# Mutating a nanobody against TIM50

The surface this nanobody covers on TIM50 combines a largely hydrophobic stretch of strand with neighbouring helices and loops and an exposed glutamate. The target is the FCP1 homology domain of this mitochondrial import inner membrane translocase subunit, from Cryptococcus neoformans var. neoformans serotype D.

Target sequence: PHQRPYTLCIDLEGLLVHSSWDRTHGWRTAKRPGVDYFLGYLSQFYEIVLFSSQPLYTAAPIAEKIDPYQAFMPYRLFRESTRSVKGKVVKDISFLNRDPSKVIVLDVNPEHVALQPENGIVLQPWNGSPGDKGLVDMIPFLESI

Starting nanobody: QVQLVESGGGLVQPGGSLRLSCAASGFIFKINTMNWVRQPPGKGLEWVSDINPNNGKKTYADSVEGRFTIIRDNDKKMVYLQMTSLKTEDTAVYYCARGQLTLYGTPSIKDLTYEGQGTQVTVSS

Predicted starting complex, target first:
Amino acid sequence: PHQRPYTLCIDLEGLLVHSSWDRTHGWRTAKRPGVDYFLGYLSQFYEIVLFSSQPLYTAAPIAEKIDPYQAFMPYRLFRESTRSVKGKVVKDISFLNRDPSKVIVLDVNPEHVALQPENGIVLQPWNGSPGDKGLVDMIPFLESI
Amino acid sequence: QVQLVESGGGLVQPGGSLRLSCAASGFIFKINTMNWVRQPPGKGLEWVSDINPNNGKKTYADSVEGRFTIIRDNDKKMVYLQMTSLKTEDTAVYYCARGQLTLYGTPSIKDLTYEGQGTQVTVSS
């Protein structure tokens, strides 16, 4: 029980999952290919913080499905922990009480990281495609840091 | 405090060589793209080169392809621009700039962050 040197803040919708509405089944949420491995493996190198721009009531149940018992993502932040800057939702890492030189924000919306863009990595939002490799392709890069 | 400090500029003759350096500090160097951008006399900013931290890919403006080489040293947090076969039209103030790593959208010169004063390169007989 010791701290990992880096904090990895990760988005939810578009990064780890894809949610869609369909009249027959209602809301459906799919896990991005490789998300279980991504979380399990990188949790060995990073303190993983879920940081979603969605409200707690929307995102918390999805987070619980992905990581029951909080094994890989022990800290979870939602819209209520975001800041409004010029009408945009921003994830201000200065509120994390962490060394900012050791915080990485992995997101799908560049507006979310606008206050500290040097801490952000912005990926293409996942559209639900089952052949997607966007998440797993980041693992070697994140491991090398 | 984020800093980018450019150096290595000077006066050279056409056909000459010069190596520019950029010292970076105060941010996670390994996750940022690094860029060279120049401003010729009386003109706007012109993108020169970048290097991607994720895959190491180097790209160059057509006007410098084959003559300039961008190099990054993650351990020393340095970026270099090795310039050869210099032409008078390469005369400019050269800036080092950092950009967010993104796999989405096309980066614009206006999206880069400039912190330094630049370094003057003058190519003249």

All structures and outcomes here are computed predictions, not measurements. Residues are numbered sequentially along each chain, without an antibody scheme. Every mutation is in the binder, and each mutant is compared with its parent sequence, the best design so far.

1. Q: Binder Ile31 sits against target Ile104, Asn119, Ile121, Phe141 and Ile145, and binder Asn54 also meets Phe141. Could I31W with N54M tighten the hold?
A: No, the predicted hold is far looser. The mutant has no reliable bound position, and the pair alone cannot show which mutation is responsible.

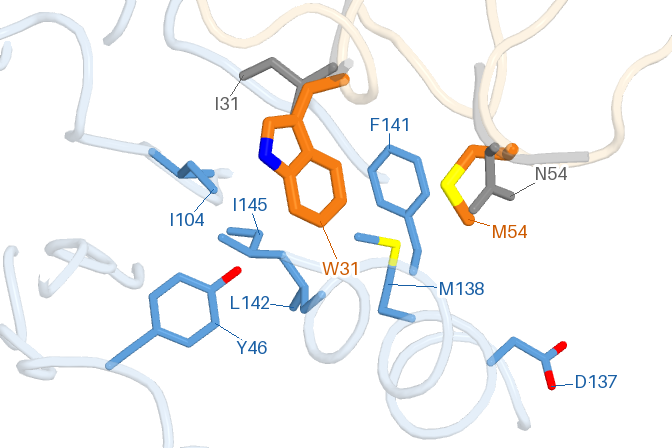
I31W and N54M, with old side chains gray, new ones orange and target residues, including Ile104 and Phe141, blue. Here and below, any dashes link polar atoms that lie close in one sampled model; only those that persist from model to model count as bonds in the text.

2. Q: Binder Asn32 hydrogen-bonds to target Glu118's backbone, while binder Leu101 touches target Ile121 and Phe141 and pairs backbones with Val122. How would you categorise N32R with L101W?
A: Strongly affinity-reducing, by prediction. The binding mode is uncertain; either larger side chain may crowd a close fit.

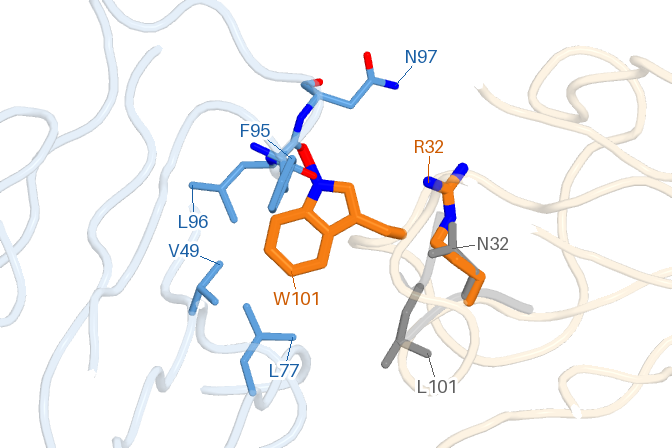
N32R and L101W, with the old binder overlaid on the new pose, near target Leu77, Phe95 and Leu96.

3. Q: Binder Arg98 forms a salt bridge with target Glu118, and binder Thr102 grazes target Val122. Is R98K with T102F an improvement or a regression?
A: A predicted regression. No dependable complex emerges. Lysine may reach the glutamate less well, or phenylalanine may fit poorly.

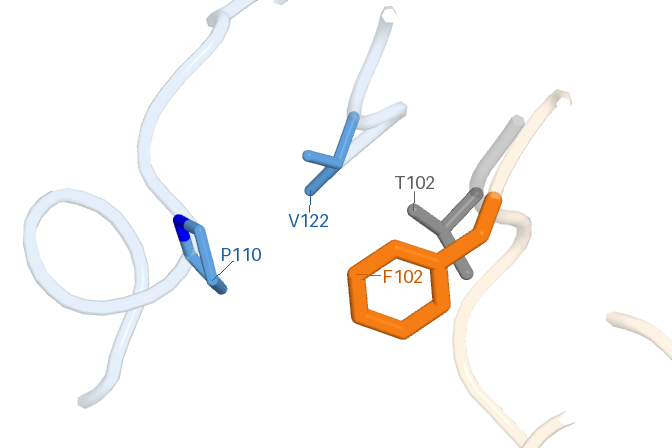
T102F beside target Pro110 and Val122.

4. Q: Binder Asn54 touches target Phe141, while binder Gln100 hydrogen-bonds to target Pro117's backbone and rests on Val122. Any binding benefit from N54L with Q100I?
A: Yes, a predicted benefit, and both enter the parent sequence. Leu54 contacts target Met138 and Phe141, and Ile100 contacts target Val113, Pro117 and Val122. These nonpolar patches plausibly prefer hydrocarbon to amides, though neither mutation can be credited alone.

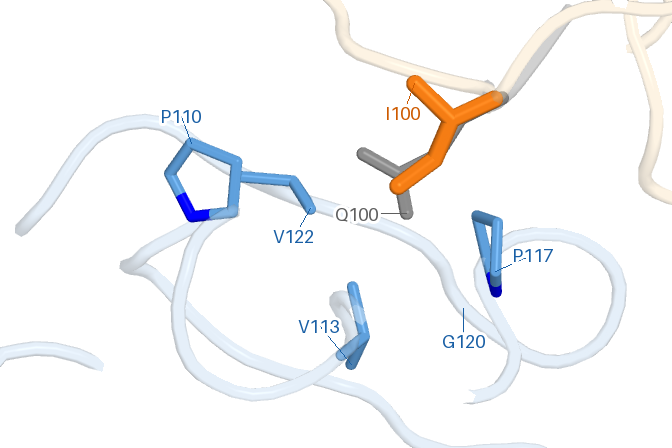
Q100I among target Val113, Pro117 and Val122.

5. Q: Binder Ile28 lies against target Tyr6 and Ser101. True or false: I28R would favor binding.
A: False; it is predicted to disfavor binding strongly. The binder cannot be placed with confidence, perhaps because a long, charged side chain disrupts compact packing.

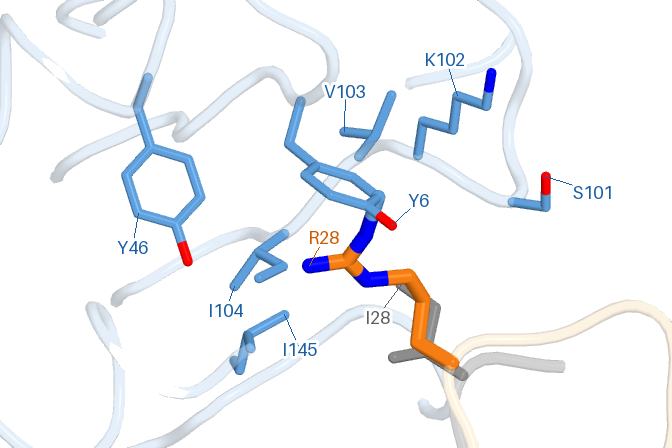
I28R near target Tyr6, Ser101 and Lys102.

6. Q: Binder Pro53 only brushes target Phe141. How would P53I change the interaction?
A: It is expected to weaken it. Isoleucine makes equally little contact, and despite gains elsewhere, binder Leu54 loses target Met138 and binder Tyr104 loses target Leu123. Proline's rigidity may help position its neighbour.

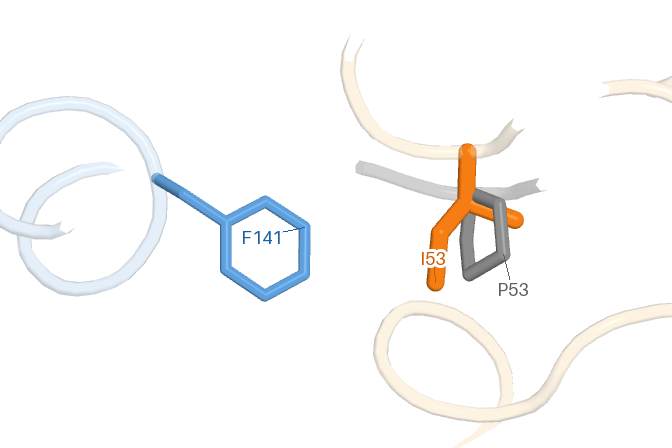
P53I beside target Phe141.

7. Q: Binder Lys30 hydrogen-bonds to the backbone and side chain of target Ser144. Could K30T give a tighter hold?
A: No, the modelled hold stays similar, and the parent sequence keeps lysine. Threonine gives up those bonds and skims target Phe141 and Ile145. New packing elsewhere, such as binder Pro53 against Phe141, may compensate.

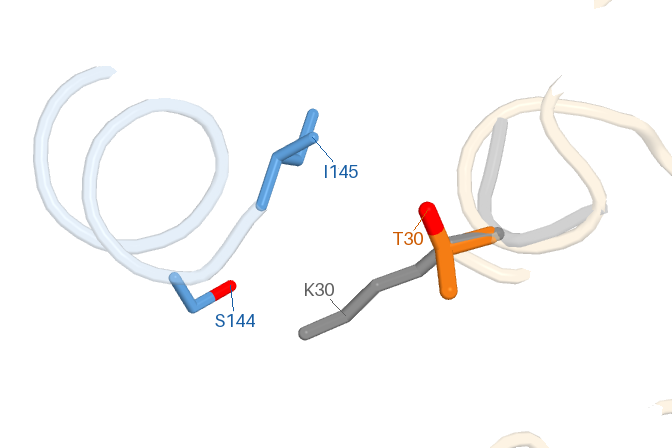
K30T beside target Ser144 and Ile145.

8. Q: Back at binder Ile28, which touches target Tyr6 and Ser101, is I28K affinity-enhancing, affinity-reducing or neutral?
A: Sharply affinity-reducing in the prediction, with no trustworthy pose. Lysine fares like arginine, suggesting that long, positive side chains are unwelcome here, possibly because target Lys102 is nearby.

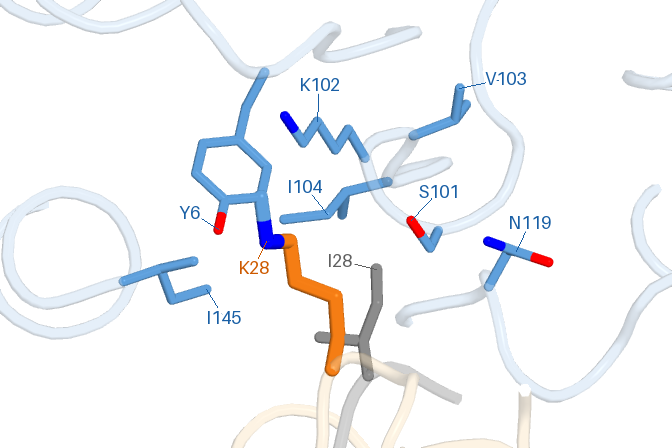
I28K near target Tyr6, Ser101 and Lys102.

9. Q: Binder Thr102 scarcely reaches target Val122. Is T102R an improvement or a regression for binding?
A: A predicted improvement, and it joins the parent sequence. Arginine lies against target Pro110 and Val122, while binder Ile100 gains target Gly120 and binder Tyr104 gains target Pro125. No salt bridge appears, so reach may matter more than charge.

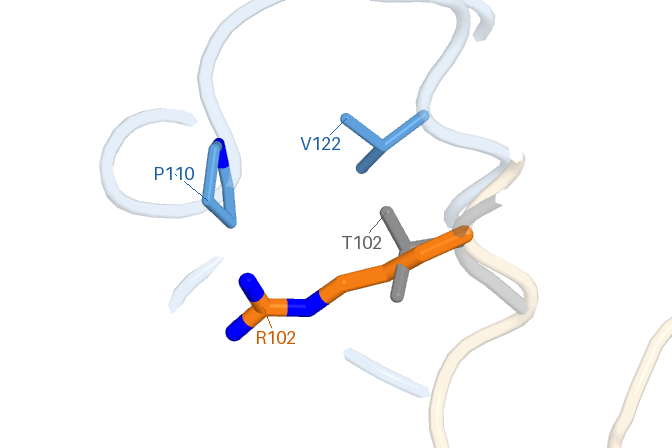
T102R beside target Pro110 and Val122.

10. Q: Binder Ile100 covers target Pro117, Gly120 and Val122, and binder Arg102 meets target Pro110 and Val122. Any binding benefit from I100G with R102T?
A: None; the pair is a predicted liability. Glycine hardly touches the target, and threonine keeps Val122 but loses Pro110. The lost packing probably outweighs a new backbone bond from binder Leu101 to target Gly120.

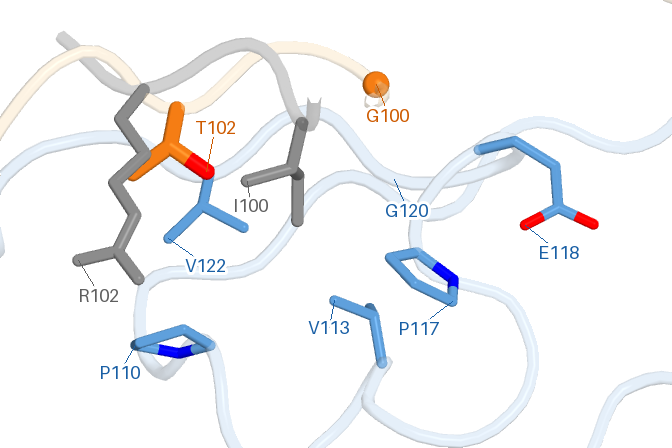
I100G and R102T near target Pro110, Pro117 and Val122.

11. Q: Binder Ile31 nestles among target Ile104, Asn119, Ile121 and Phe141. True or false: I31W alone would favor binding.
A: False; computed binding is far worse, and the pose is uncertain. Tryptophan is probably too bulky for this site. That could account for the first mutant, leaving the effect of N54M unknown.

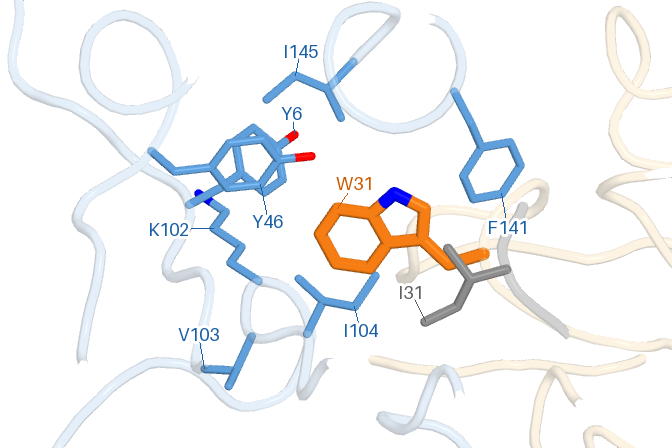
I31W among target Ile104, Phe141 and Ile145.

12. Q: Binder Lys30 hydrogen-bonds to target Ser144's backbone. How would K30H change the interaction?
A: It is predicted to weaken it. Histidine bonds to Ser144 and packs against target Phe141 and Ile145, so local contacts do not explain the decline. The cost may lie with binder Tyr104, which loses target Val108, Val122 and Leu123.

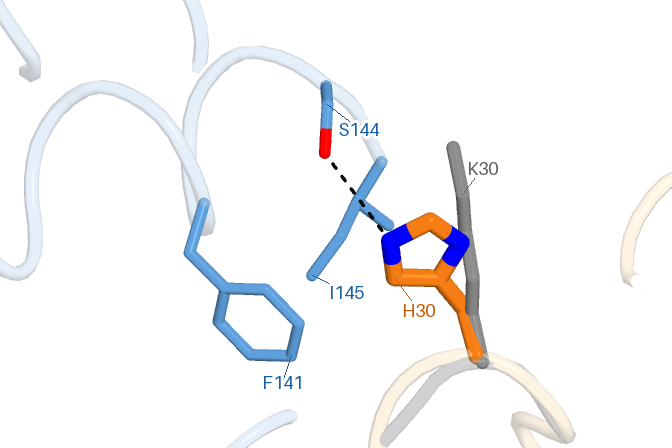
K30H near target Phe141, Ser144 and Ile145.

13. Q: Binder Leu101 rests on target Ile121 and Phe141 and pairs backbones with Val122. Could L101G tighten the hold?
A: No, the modelled hold is looser. The backbone bond survives, but the side-chain packing disappears, as does binder Arg98's salt bridge to target Glu118. Leucine likely both covers hydrophobic surface and steadies its loop.

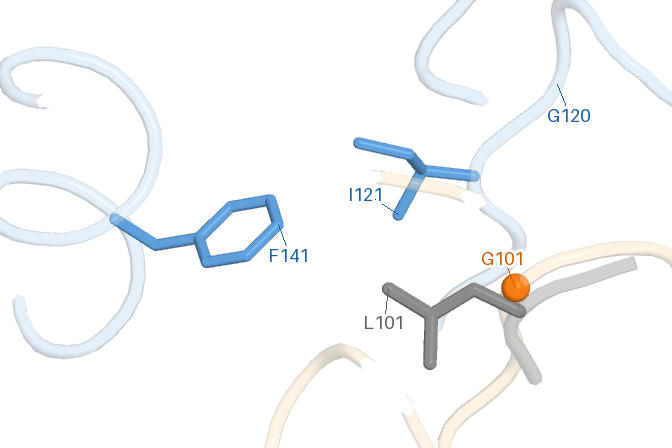
L101G beside target Gly120, Ile121 and Phe141.

14. Q: Binder Arg102 spans target Pro110 and Val122. How would you categorise R102Y?
A: Predicted to be strongly affinity-reducing. Tyrosine touches the same residues, so those contacts offer no explanation. Elsewhere, binder Lys30 and Tyr104 lose hydrogen bonds to target Ser144 and Val108, hinting that the rigid ring shifts the binder.

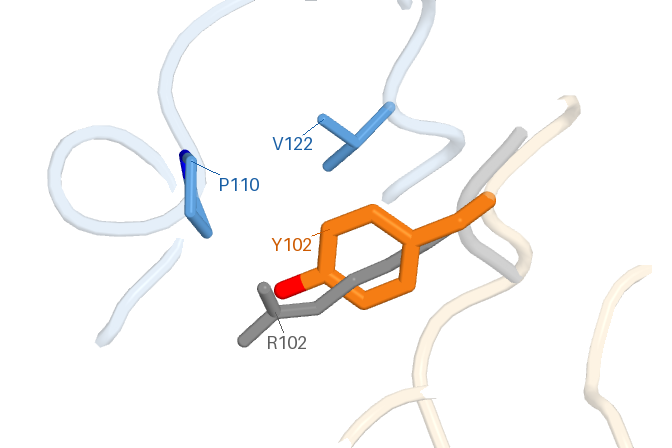
R102Y beside target Pro110 and Val122.

15. Q: Binder Lys30 bonds to target Ser144's backbone, while binder Tyr104 bonds to target Val108's backbone and lies along Val122 through Pro125. Is K30Y with Y104V an improvement or a regression?
A: A large predicted regression, without a credible bound arrangement. Valine lacks tyrosine's reach and hydroxyl, a plausible cause, but K30Y may contribute too.

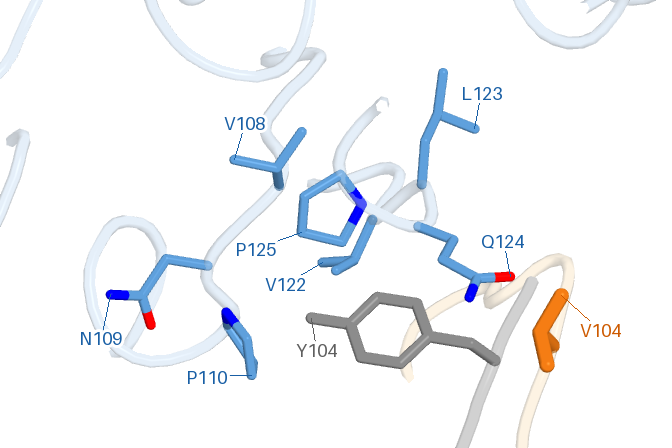
Y104V near target Val108, Val122 and Pro125.

16. Q: Binder Ile100 touches target Pro117, Gly120 and Val122. Any binding benefit from I100L?
A: Yes, a predicted benefit, and the parent sequence takes it up. Leucine keeps those contacts and adds target Pro110 and Val113. It is the same size as isoleucine but branches farther from the backbone, which apparently fits this patch better.

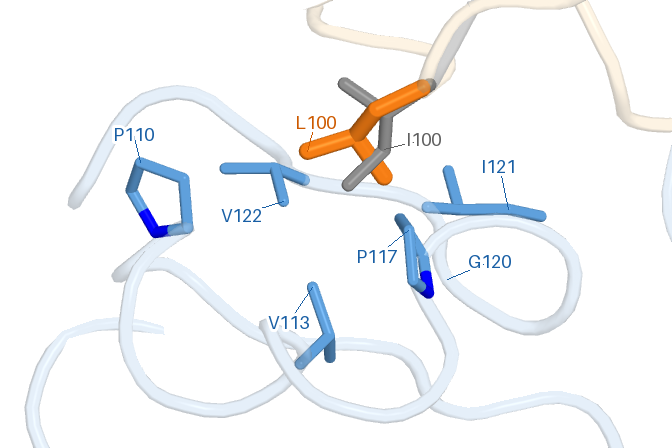
I100L among target Pro110, Val113, Pro117 and Val122.

17. Q: Binder Ile31 contacts target Ile104, Asn119, Ile121 and Phe141, and binder Arg102 now rests on target Pro110. True or false: I31T with R102Q would favor binding.
A: False; predicted binding is much worse. Glutamine touches Pro110 and Val122, but threonine loses Ile104 and Asn119, and hydrogen bonds to target Glu118 and Ser144 disappear. An underfilled hydrophobic site is a likely cause, although the mutations cannot be separated.

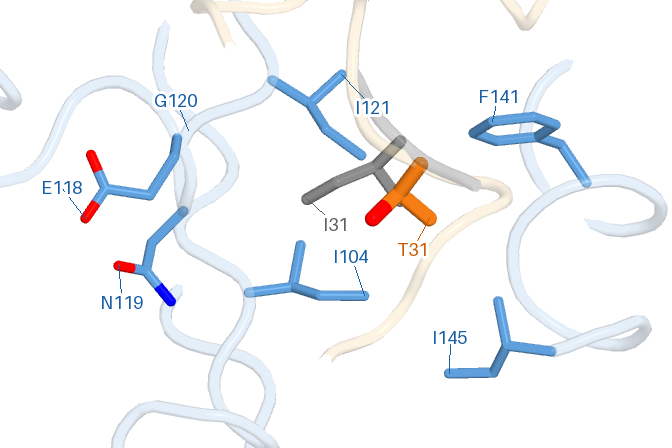
I31T among target Ile104, Asn119, Ile121 and Phe141.

The best design carries N54L, Q100L and T102R relative to the start. It is predicted to bind far better, with a confidently modelled interface.

Final sequence: QVQLVESGGGLVQPGGSLRLSCAASGFIFKINTMNWVRQPPGKGLEWVSDINPLNGKKTYADSVEGRFTIIRDNDKKMVYLQMTSLKTEDTAVYYCARGLLRLYGTPSIKDLTYEGQGTQVTVSS

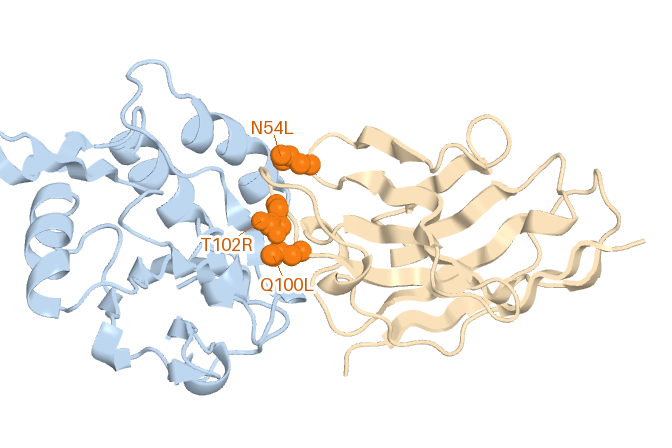
The final complex, with the target pale blue, the binder pale orange and the side chains changed by N54L, Q100L and T102R as orange spheres.

The predictions favor a binder that pairs backbones with target Val122, through binder Leu101 and Leu103, and surrounds that pairing with well-fitted packing. On the binder, leucine is the preferred side chain at 100 and 101, and long, flexible arginine at 102. Ile28 and Ile31 supply compact hydrophobic contacts, and Leu54 covers target Met138 and Phe141, though its separate contribution is unknown. The favored design also keeps binder Phe27, Asn32 and Arg98 around target Glu118, and binder Tyr104 bonded to target Val108. Binder position 30 accepts lysine or threonine.

The predictions argue against long, positive side chains at binder position 28, histidine at 30, tryptophan at 31, isoleucine in place of Pro53, glycine at 101 and tyrosine at 102. On this surface, they favor hydrophobic side chains whose shape matches the site over bulk alone.